A histidine sits partway along the helical surface of this target, a WXG100 family type VII secretion target from Mesobacillus zeae. Its ring can both form hydrogen bonds and lie against other side chains, and it has hydrophobic residues on one side and an acidic patch on the other. The binder is a 77-residue miniprotein with two helices. All structures and binding changes described here come from computation, and none has been observed in an experiment.

Target sequence: MESTETRELSRAFAEATMDAYEKQRKLLSDIQNYANDWSGKARDEFDALVNEVEVLFHHHITDLNDISNELLAAAGEIDRVREEIERQKEQERLRSLTYGASRDFYSV

Starting binder sequence: DDDDDDDDKKPFVAILEPEVDKYEDFYNSLDRLIEKTPGNIKETLKEIKDRLKRSEKYLEKLIKIIIKLLDIDDDDD

Predicted starting complex, target first:
Amino acid sequence: MESTETRELSRAFAEATMDAYEKQRKLLSDIQNYANDWSGKARDEFDALVNEVEVLFHHHITDLNDISNELLAAAGEIDRVREEIERQKEQERLRSLTYGASRDFYSV
Amino acid sequence: DDDDDDDDKKPFVAILEPEVDKYEDFYNSLDRLIEKTPGNIKETLKEIKDRLKRSEKYLEKLIKIIIKLLDIDDDDD
Repeated sequence: MESTETRELSRAFAEATMDAYEKQRKLLSDIQNYANDWSGKARDEFDALVNEVEVLFHHHITDLNDISNELLAAAGEIDRVREEIERQKEQERLRSLTYGASRDFYSV
Repeated sequence: DDDDDDDDKKPFVAILEPEVDKYEDFYNSLDRLIEKTPGNIKETLKEIKDRLKRSEKYLEKLIKIIIKLLDIDDDDD
């Protein structure tokens, strides 16, 4: 069922988002520890690249989170469309019974 | 040996490799949903897949920058 599967995938992206936050913290900590005693030209270049790592990881996480929210919204739309289709089929079924079978029965 | 040289990179690779590995399952699941889902919702799911591709590109670029960080140590020493 598409909406159930879509919600399950949304949850998977939500979990991946949280996991990515944890990995971001660990990665940045390990990067700083790796070059903790660096200075001069090497440190200046390191700092620039660490800033790029932070920005790119943030975009990665933000996209995963947006995907989770967009999938949850899509699951809701699937349910709404399915419910409307079911409602229209039931109304058509009831109208067919009311105008066709019931009226023919009473007219005879 | 070669393993010793790679040991400086292993902690960073170990953090990022599971992130990369998740994408195969994500694409497979999303492609199944796209296949099953008709109409405008299908197009929404395709846009979500495009965002997933962008997220993967950020991760790939991030990995390349990690390699550059490690090359700073090699180049300066």

That histidine is the target's H60. Every substitution is made in the binder, and each trial is built on and compared with the current lead, initially the starting design.

## Trial 1: L62I

L62I is predicted to boost binding. In the binder's second helix, leucine lies against the target's V53, L56 and F57. Isoleucine keeps L56 and F57 but lets go of V53, while the binder's L16 gains contact with target L27. Isoleucine is just as hydrophobic but branches closer to the backbone, so the gain may come from a better fit. This variant becomes the current lead.

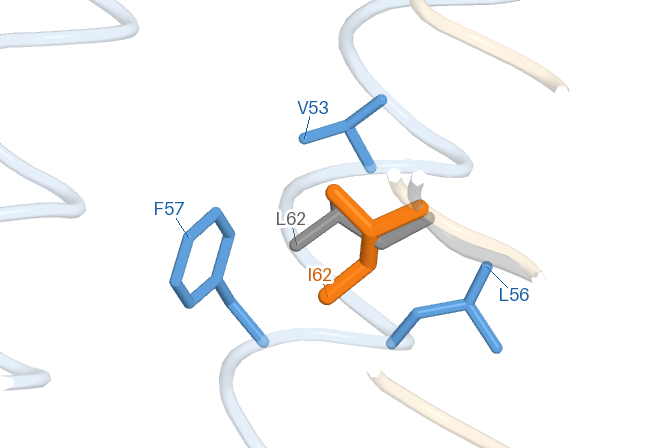
L62I beside target V53, L56 and F57, with the old side chain in gray, the new one in orange and the target's residues in blue. Here and below, any dashes link polar atoms that lie close in one sampled model; only those that persist from model to model count as bonds in the text.

## Trial 2: K22Y

The substitution K22Y is computed to be unfavorable. Lysine, in the first helix, forms a salt bridge with the target's D19, which tyrosine only grazes. An uncharged ring cannot replace that attraction, a likely reason for the loss. K22 stays.

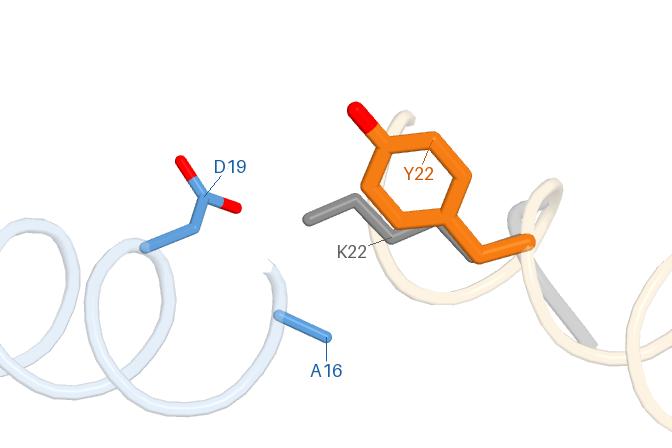
K22Y with target A16 and D19.

## Trial 3: F12L, F26Y, L69I, L70F

Together, F12L, F26Y, L69I and L70F leave predicted binding about the same. In the binder's opening loop, L12 keeps target L27, D30 and I31 but loses Y34. In the first helix, Y26 retains target F13 and gives up A12 and A16. In the second, I69 adds target Y34 to its hydrophobic partners, and F70 meets Y34 as leucine did. These conservative changes may each be neutral or may offset one another. None is carried forward.

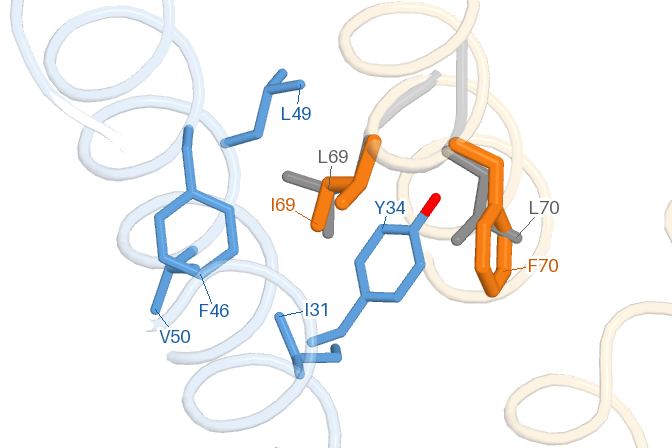
L69I and L70F among target I31, Y34, F46, L49 and V50.

## Trial 4: I62N

With I62N, binding is predicted to diminish. Asparagine touches the target's V53 as well as L56 and F57, but it sets a polar amide against nonpolar side chains. They offer no hydrogen bonds to replace those it would make with water, which probably outweighs the added contact. Isoleucine remains.

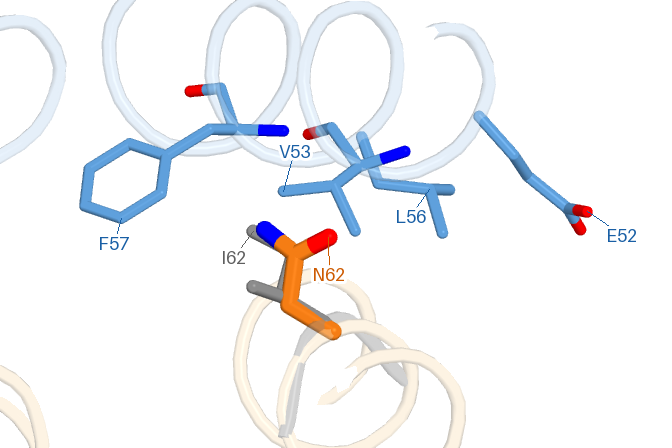
I62N near target E52, V53, L56 and F57.

## Trial 5: L16T, E19M, R51E, D73T

The combination of L16T, E19M, R51E and D73T is computed to be strongly unfavorable. The variant cannot be placed reliably on the target, so only the old contacts are known. In the current lead, first-helix L16 and E19 rest against target L27 and K23, respectively, and loop residue D73 hydrogen-bonds to target Y34. R51, in the second helix, forms salt bridges with target D63, D66 and E70. Reversing its charge beside these acids is a plausible cause, but no single substitution can be blamed. The set is discarded.

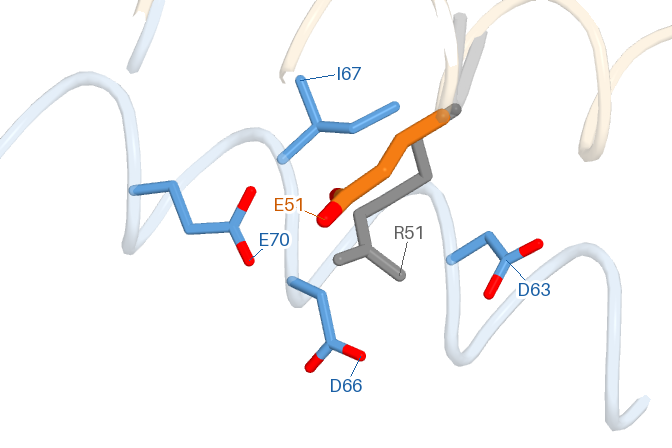
R51E facing target D63, D66, I67 and E70.

## Trial 6: L30Q

L30Q is predicted to diminish binding. This first-helix leucine sits against the target's L9, whereas glutamine only brushes L9, F13 and I67. All are hydrophobic, so the amide likely finds nothing to make up for the lost leucine contact. The binder keeps L30.

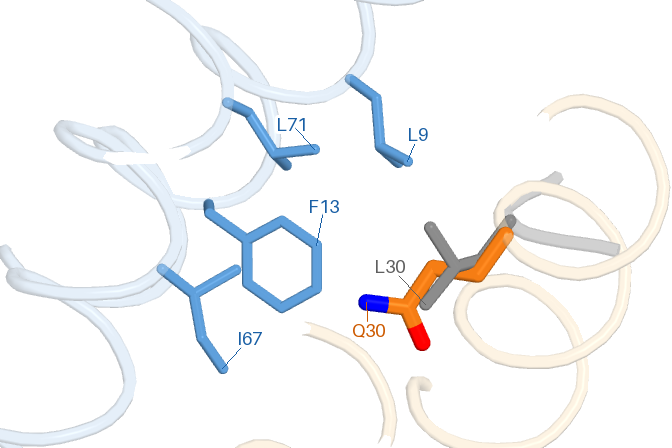
L30Q among target L9, F13, I67 and L71.

## Trial 7: F26L

A large drop in binding is predicted for F26L. Phenylalanine spreads across the target's A12, F13 and A16, while leucine reaches only F13. Small alanines leave room for a broad ring, which leucine may be unable to fill. Yet tyrosine also touches only F13 in trial 3, with no overall penalty, so the aromatic ring itself may matter more than the alanine contacts. F26 is retained.

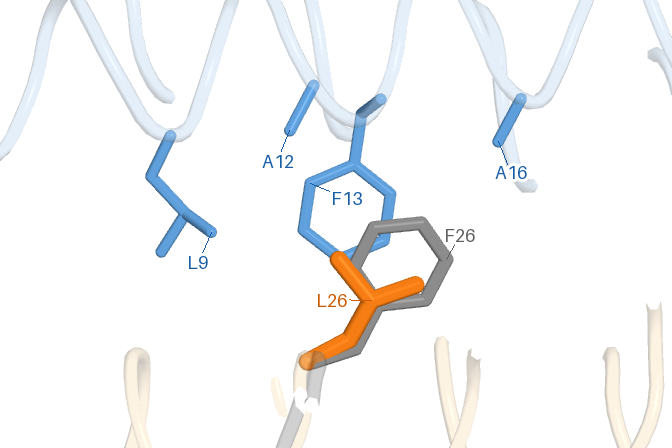
F26L with target L9, A12, F13 and A16.

## Trial 8: I72F

Computation finds I72F unfavorable. Just past the second helix, isoleucine nestles among the target's W38, A42, E45 and F46. Phenylalanine keeps W38 and E45 and reaches L49, but loses A42 and F46. The larger, rigid ring seems to fit this recess less well, and I72 stays.

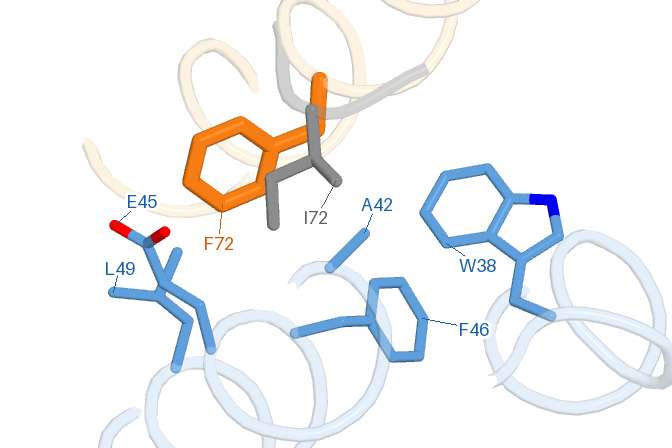
I72F beside target W38, A42, E45, F46 and L49.

## Trial 9: L16M

Binding is predicted to diminish with L16M. Leucine contacts the target's L27, and methionine turns to F57 instead. Far along the interface, binder I72 also loses target A42 and F46. Both side chains are hydrophobic, so the cost may lie in methionine's shape or greater flexibility. The current lead is unchanged.

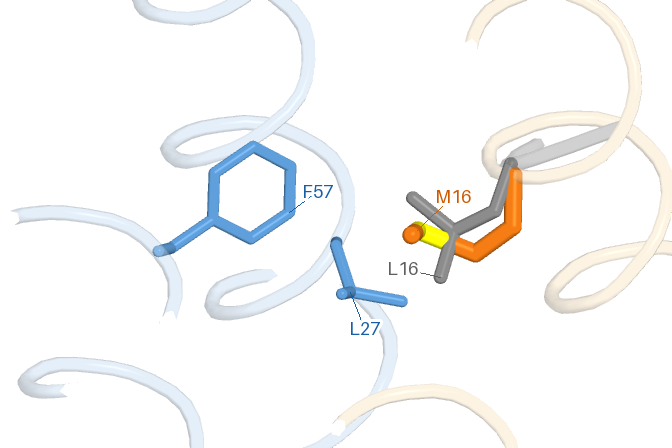
L16M with target L27 and F57.

## Trial 10: I62R

I62R is computed to be unfavorable. Arginine lies along the target's V53, L56 and F57 and hydrogen-bonds to H60, but the binder's S55 loses its own hydrogen bonds to that histidine. The new bond thus comes at the expense of existing ones, and brings a charge to a hydrophobic patch. As with asparagine, polarity appears poorly suited here, and I62 is kept.

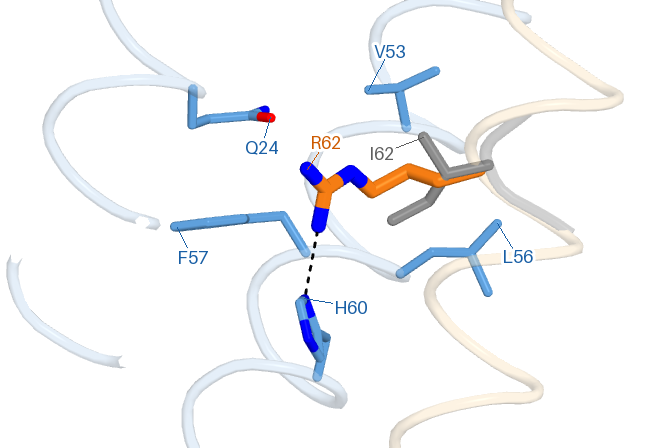
I62R near target Q24, V53, L56, F57 and H60.

## Trial 11: F12H, F26Y, L70F, D74P

Made together, F12H, F26Y, L70F and D74P are predicted to boost binding. H12 only skims target L27, giving up phenylalanine's contacts with D30, I31 and Y34. Y26 holds target F13 alone, and F70 stays against target Y34. In the binder's tail, P74 settles against target W38, where aspartate had no lasting partner. Elsewhere, binder E19 gains a hydrogen bond to target H60, binder I15 gains a backbone hydrogen bond to target K23, and binder K22 loses its salt bridge.

Proline often stacks well on tryptophan and could stiffen the tail. Since trial 3 includes F26Y and L70F without a gain, the changes at 12 and 74 are candidate explanations, but neither is tested alone. All four substitutions enter the current lead.

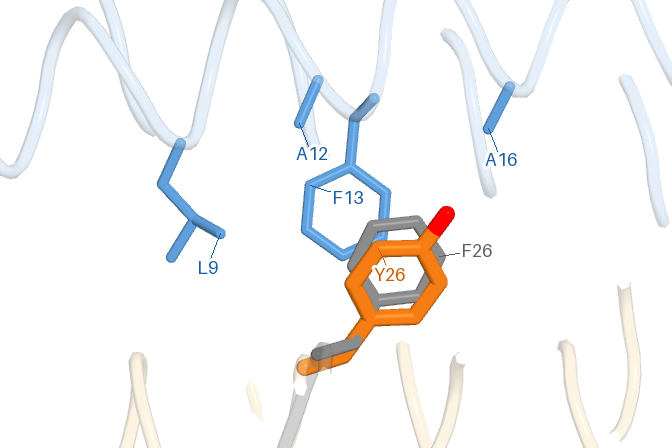
F26Y with target L9, A12, F13 and A16.

## Trial 12: D76N

D76N makes no appreciable difference to predicted binding. Neither side chain at this tail position stays in contact with the target, which probably explains why removing the charge matters little. A new backbone hydrogen bond between binder D77 and target K41 brings no evident benefit, and D76 remains.

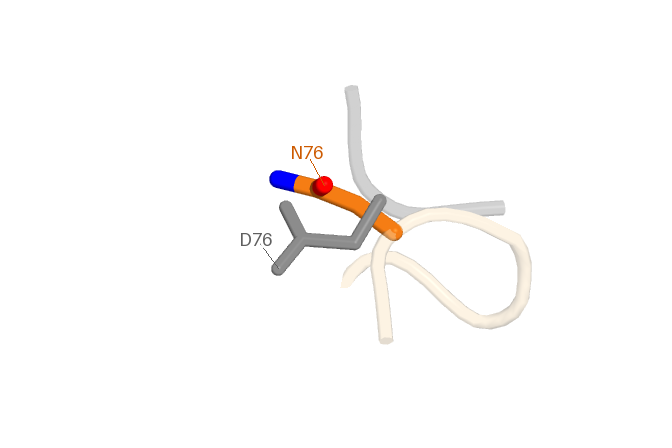
D76N, with no target residue close enough to be drawn.

## Trial 13: P11K, R51K, L69I, F70M

The set P11K, R51K, L69I and F70M is computed to be roughly neutral. In the opening loop, K11 loses proline's contact with target D30. K51 keeps the salt bridge to target E70, though not those to D63 and D66. I69 retains target F46 and L49 while losing I31 and V50, and M70 still meets target Y34. Preserving the positive charge at 51 and hydrophobic side chains at 69 and 70 may be enough. The set is not adopted.

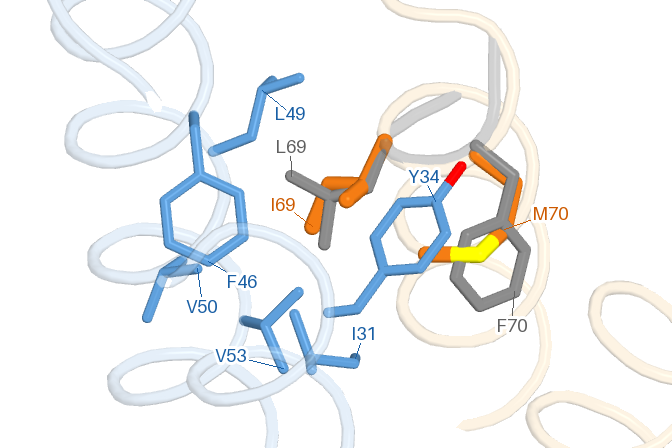
L69I and F70M among target I31, Y34, F46, L49, V50 and V53.

## Trial 14: K36Q

Predicted binding is essentially unchanged by K36Q. At the end of the first helix, lysine touches the target's E2 and forms a salt bridge with E5, while glutamine makes only glancing contact with either. A charge pair at the rim of an interface is often worth little, perhaps because water screens it. The current lead keeps K36.

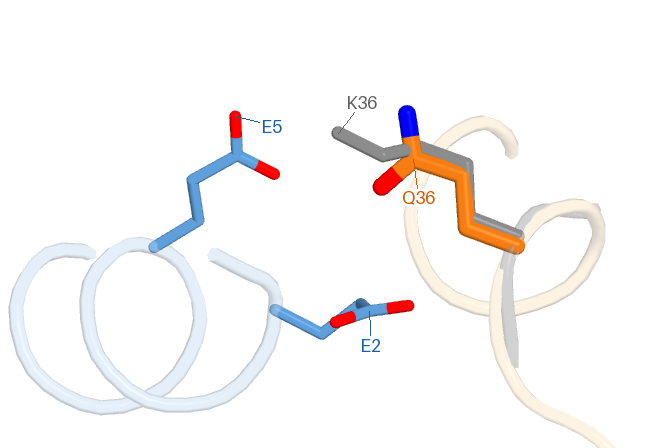
K36Q with target E2 and E5.

## Trial 15: L45Q

L45Q is predicted to diminish binding sharply. This second-helix leucine only lightly touches the target's L71 and A74, and glutamine grazes T6 instead. Such faint contacts do not explain so large a loss. Leucine may help hold the binder's helices in position, since binder L30 also loses target L9 and binder E19 loses target H60. L45 is retained.

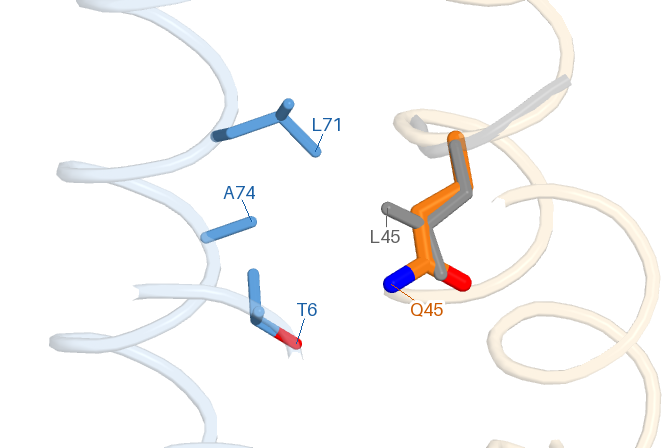
L45Q near target T6, L71 and A74.

## Trial 16: P11R, E19Y, R51Y, L69W

Combining P11R, E19Y, R51Y and L69W is computed to be highly unfavorable. No trustworthy arrangement of the complex emerges, so any explanation rests on the current lead. There, binder P11 touches target D30, binder E19 hydrogen-bonds to target H60, R51 pairs with the acidic patch, and L69 sits among target I31, F46, L49 and V50. Tyrosine removes the charge at 51, and tryptophan may be too bulky at 69, but the effects cannot be separated. None is kept.

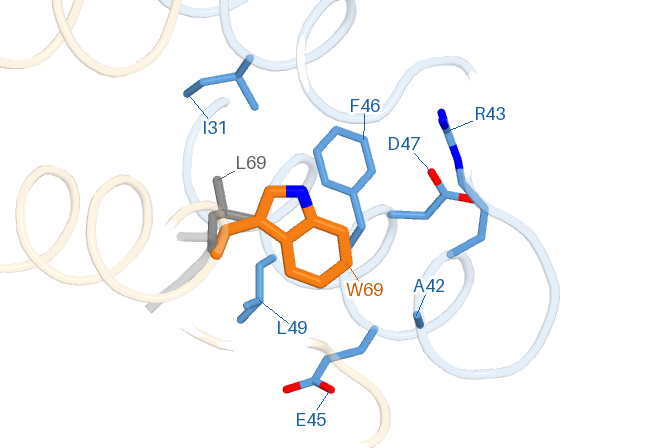
L69W laid onto the earlier design's pose, with target I31, A42, R43, E45, F46, D47 and L49.

## Trial 17: L69I

On its own, L69I has no clear effect on predicted binding. Isoleucine keeps the target's I31, F46 and L49 and loses V50, while the neighboring binder F70 picks up I31. In line with trials 3 and 13, this pocket seems to accept either isomer. L69 stays.

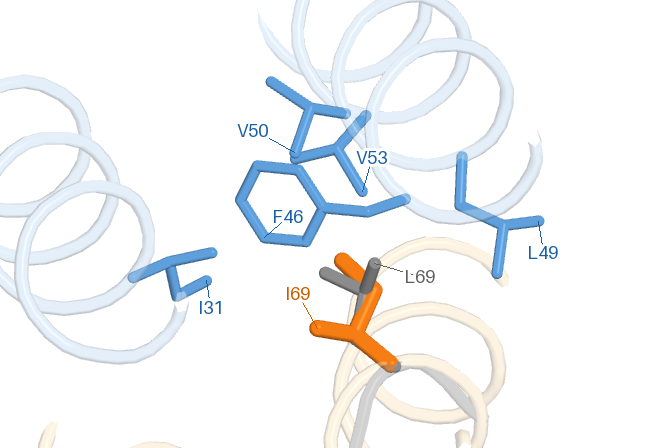
L69I among target I31, F46, L49, V50 and V53.

## What the target wants from a binder

The best design overall comes from trial 11 and carries F12H, F26Y, L62I, L70F and D74P. It is predicted to bind far better than the starting design, and its interface is modelled with confidence.

Final binder sequence: DDDDDDDDKKPHVAILEPEVDKYEDYYNSLDRLIEKTPGNIKETLKEIKDRLKRSEKYLEKIIKIIIKLFDIDPDDD

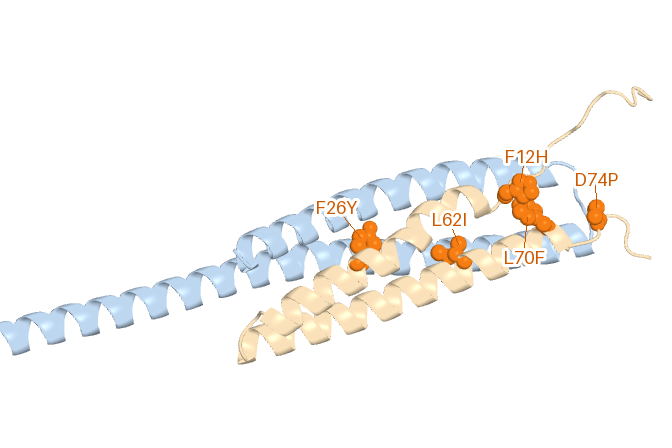
The whole final complex, with the target in pale blue, the binder in pale orange and the side chains that differ from the start as orange spheres.

The predictions favor a long hydrophobic face with well-matched shapes. On the binder's first helix, that means leucine at 16 against target L27, an aromatic ring at 26 against target F13, and leucine at 30 against target L9. On the second, they favor leucine at 45 despite its faint contacts, isoleucine at 62 against target L56 and F57, and leucine or isoleucine at 69 against target F46 and L49. Beyond it, isoleucine suits position 72 beside target W38, and proline at 74 is promising, though untested alone.

Among polar positions, the predictions are consistent with a positive side chain at binder 51, facing target D63, D66 and E70, and with hydrogen bonds from binder E19 and S55 to target H60. Lysine is preferred to tyrosine at binder 22, although its salt bridge is absent from the final design. Binder positions 36 and 76 tolerate a neutral amide.

The changes to avoid are polar side chains at binder 30, 45 and 62, leucine in place of the ring at 26, methionine at 16 and phenylalanine at 72. Removing the positive charge at 51 or placing tryptophan at 69 also looks risky, although that evidence comes only from combined substitutions.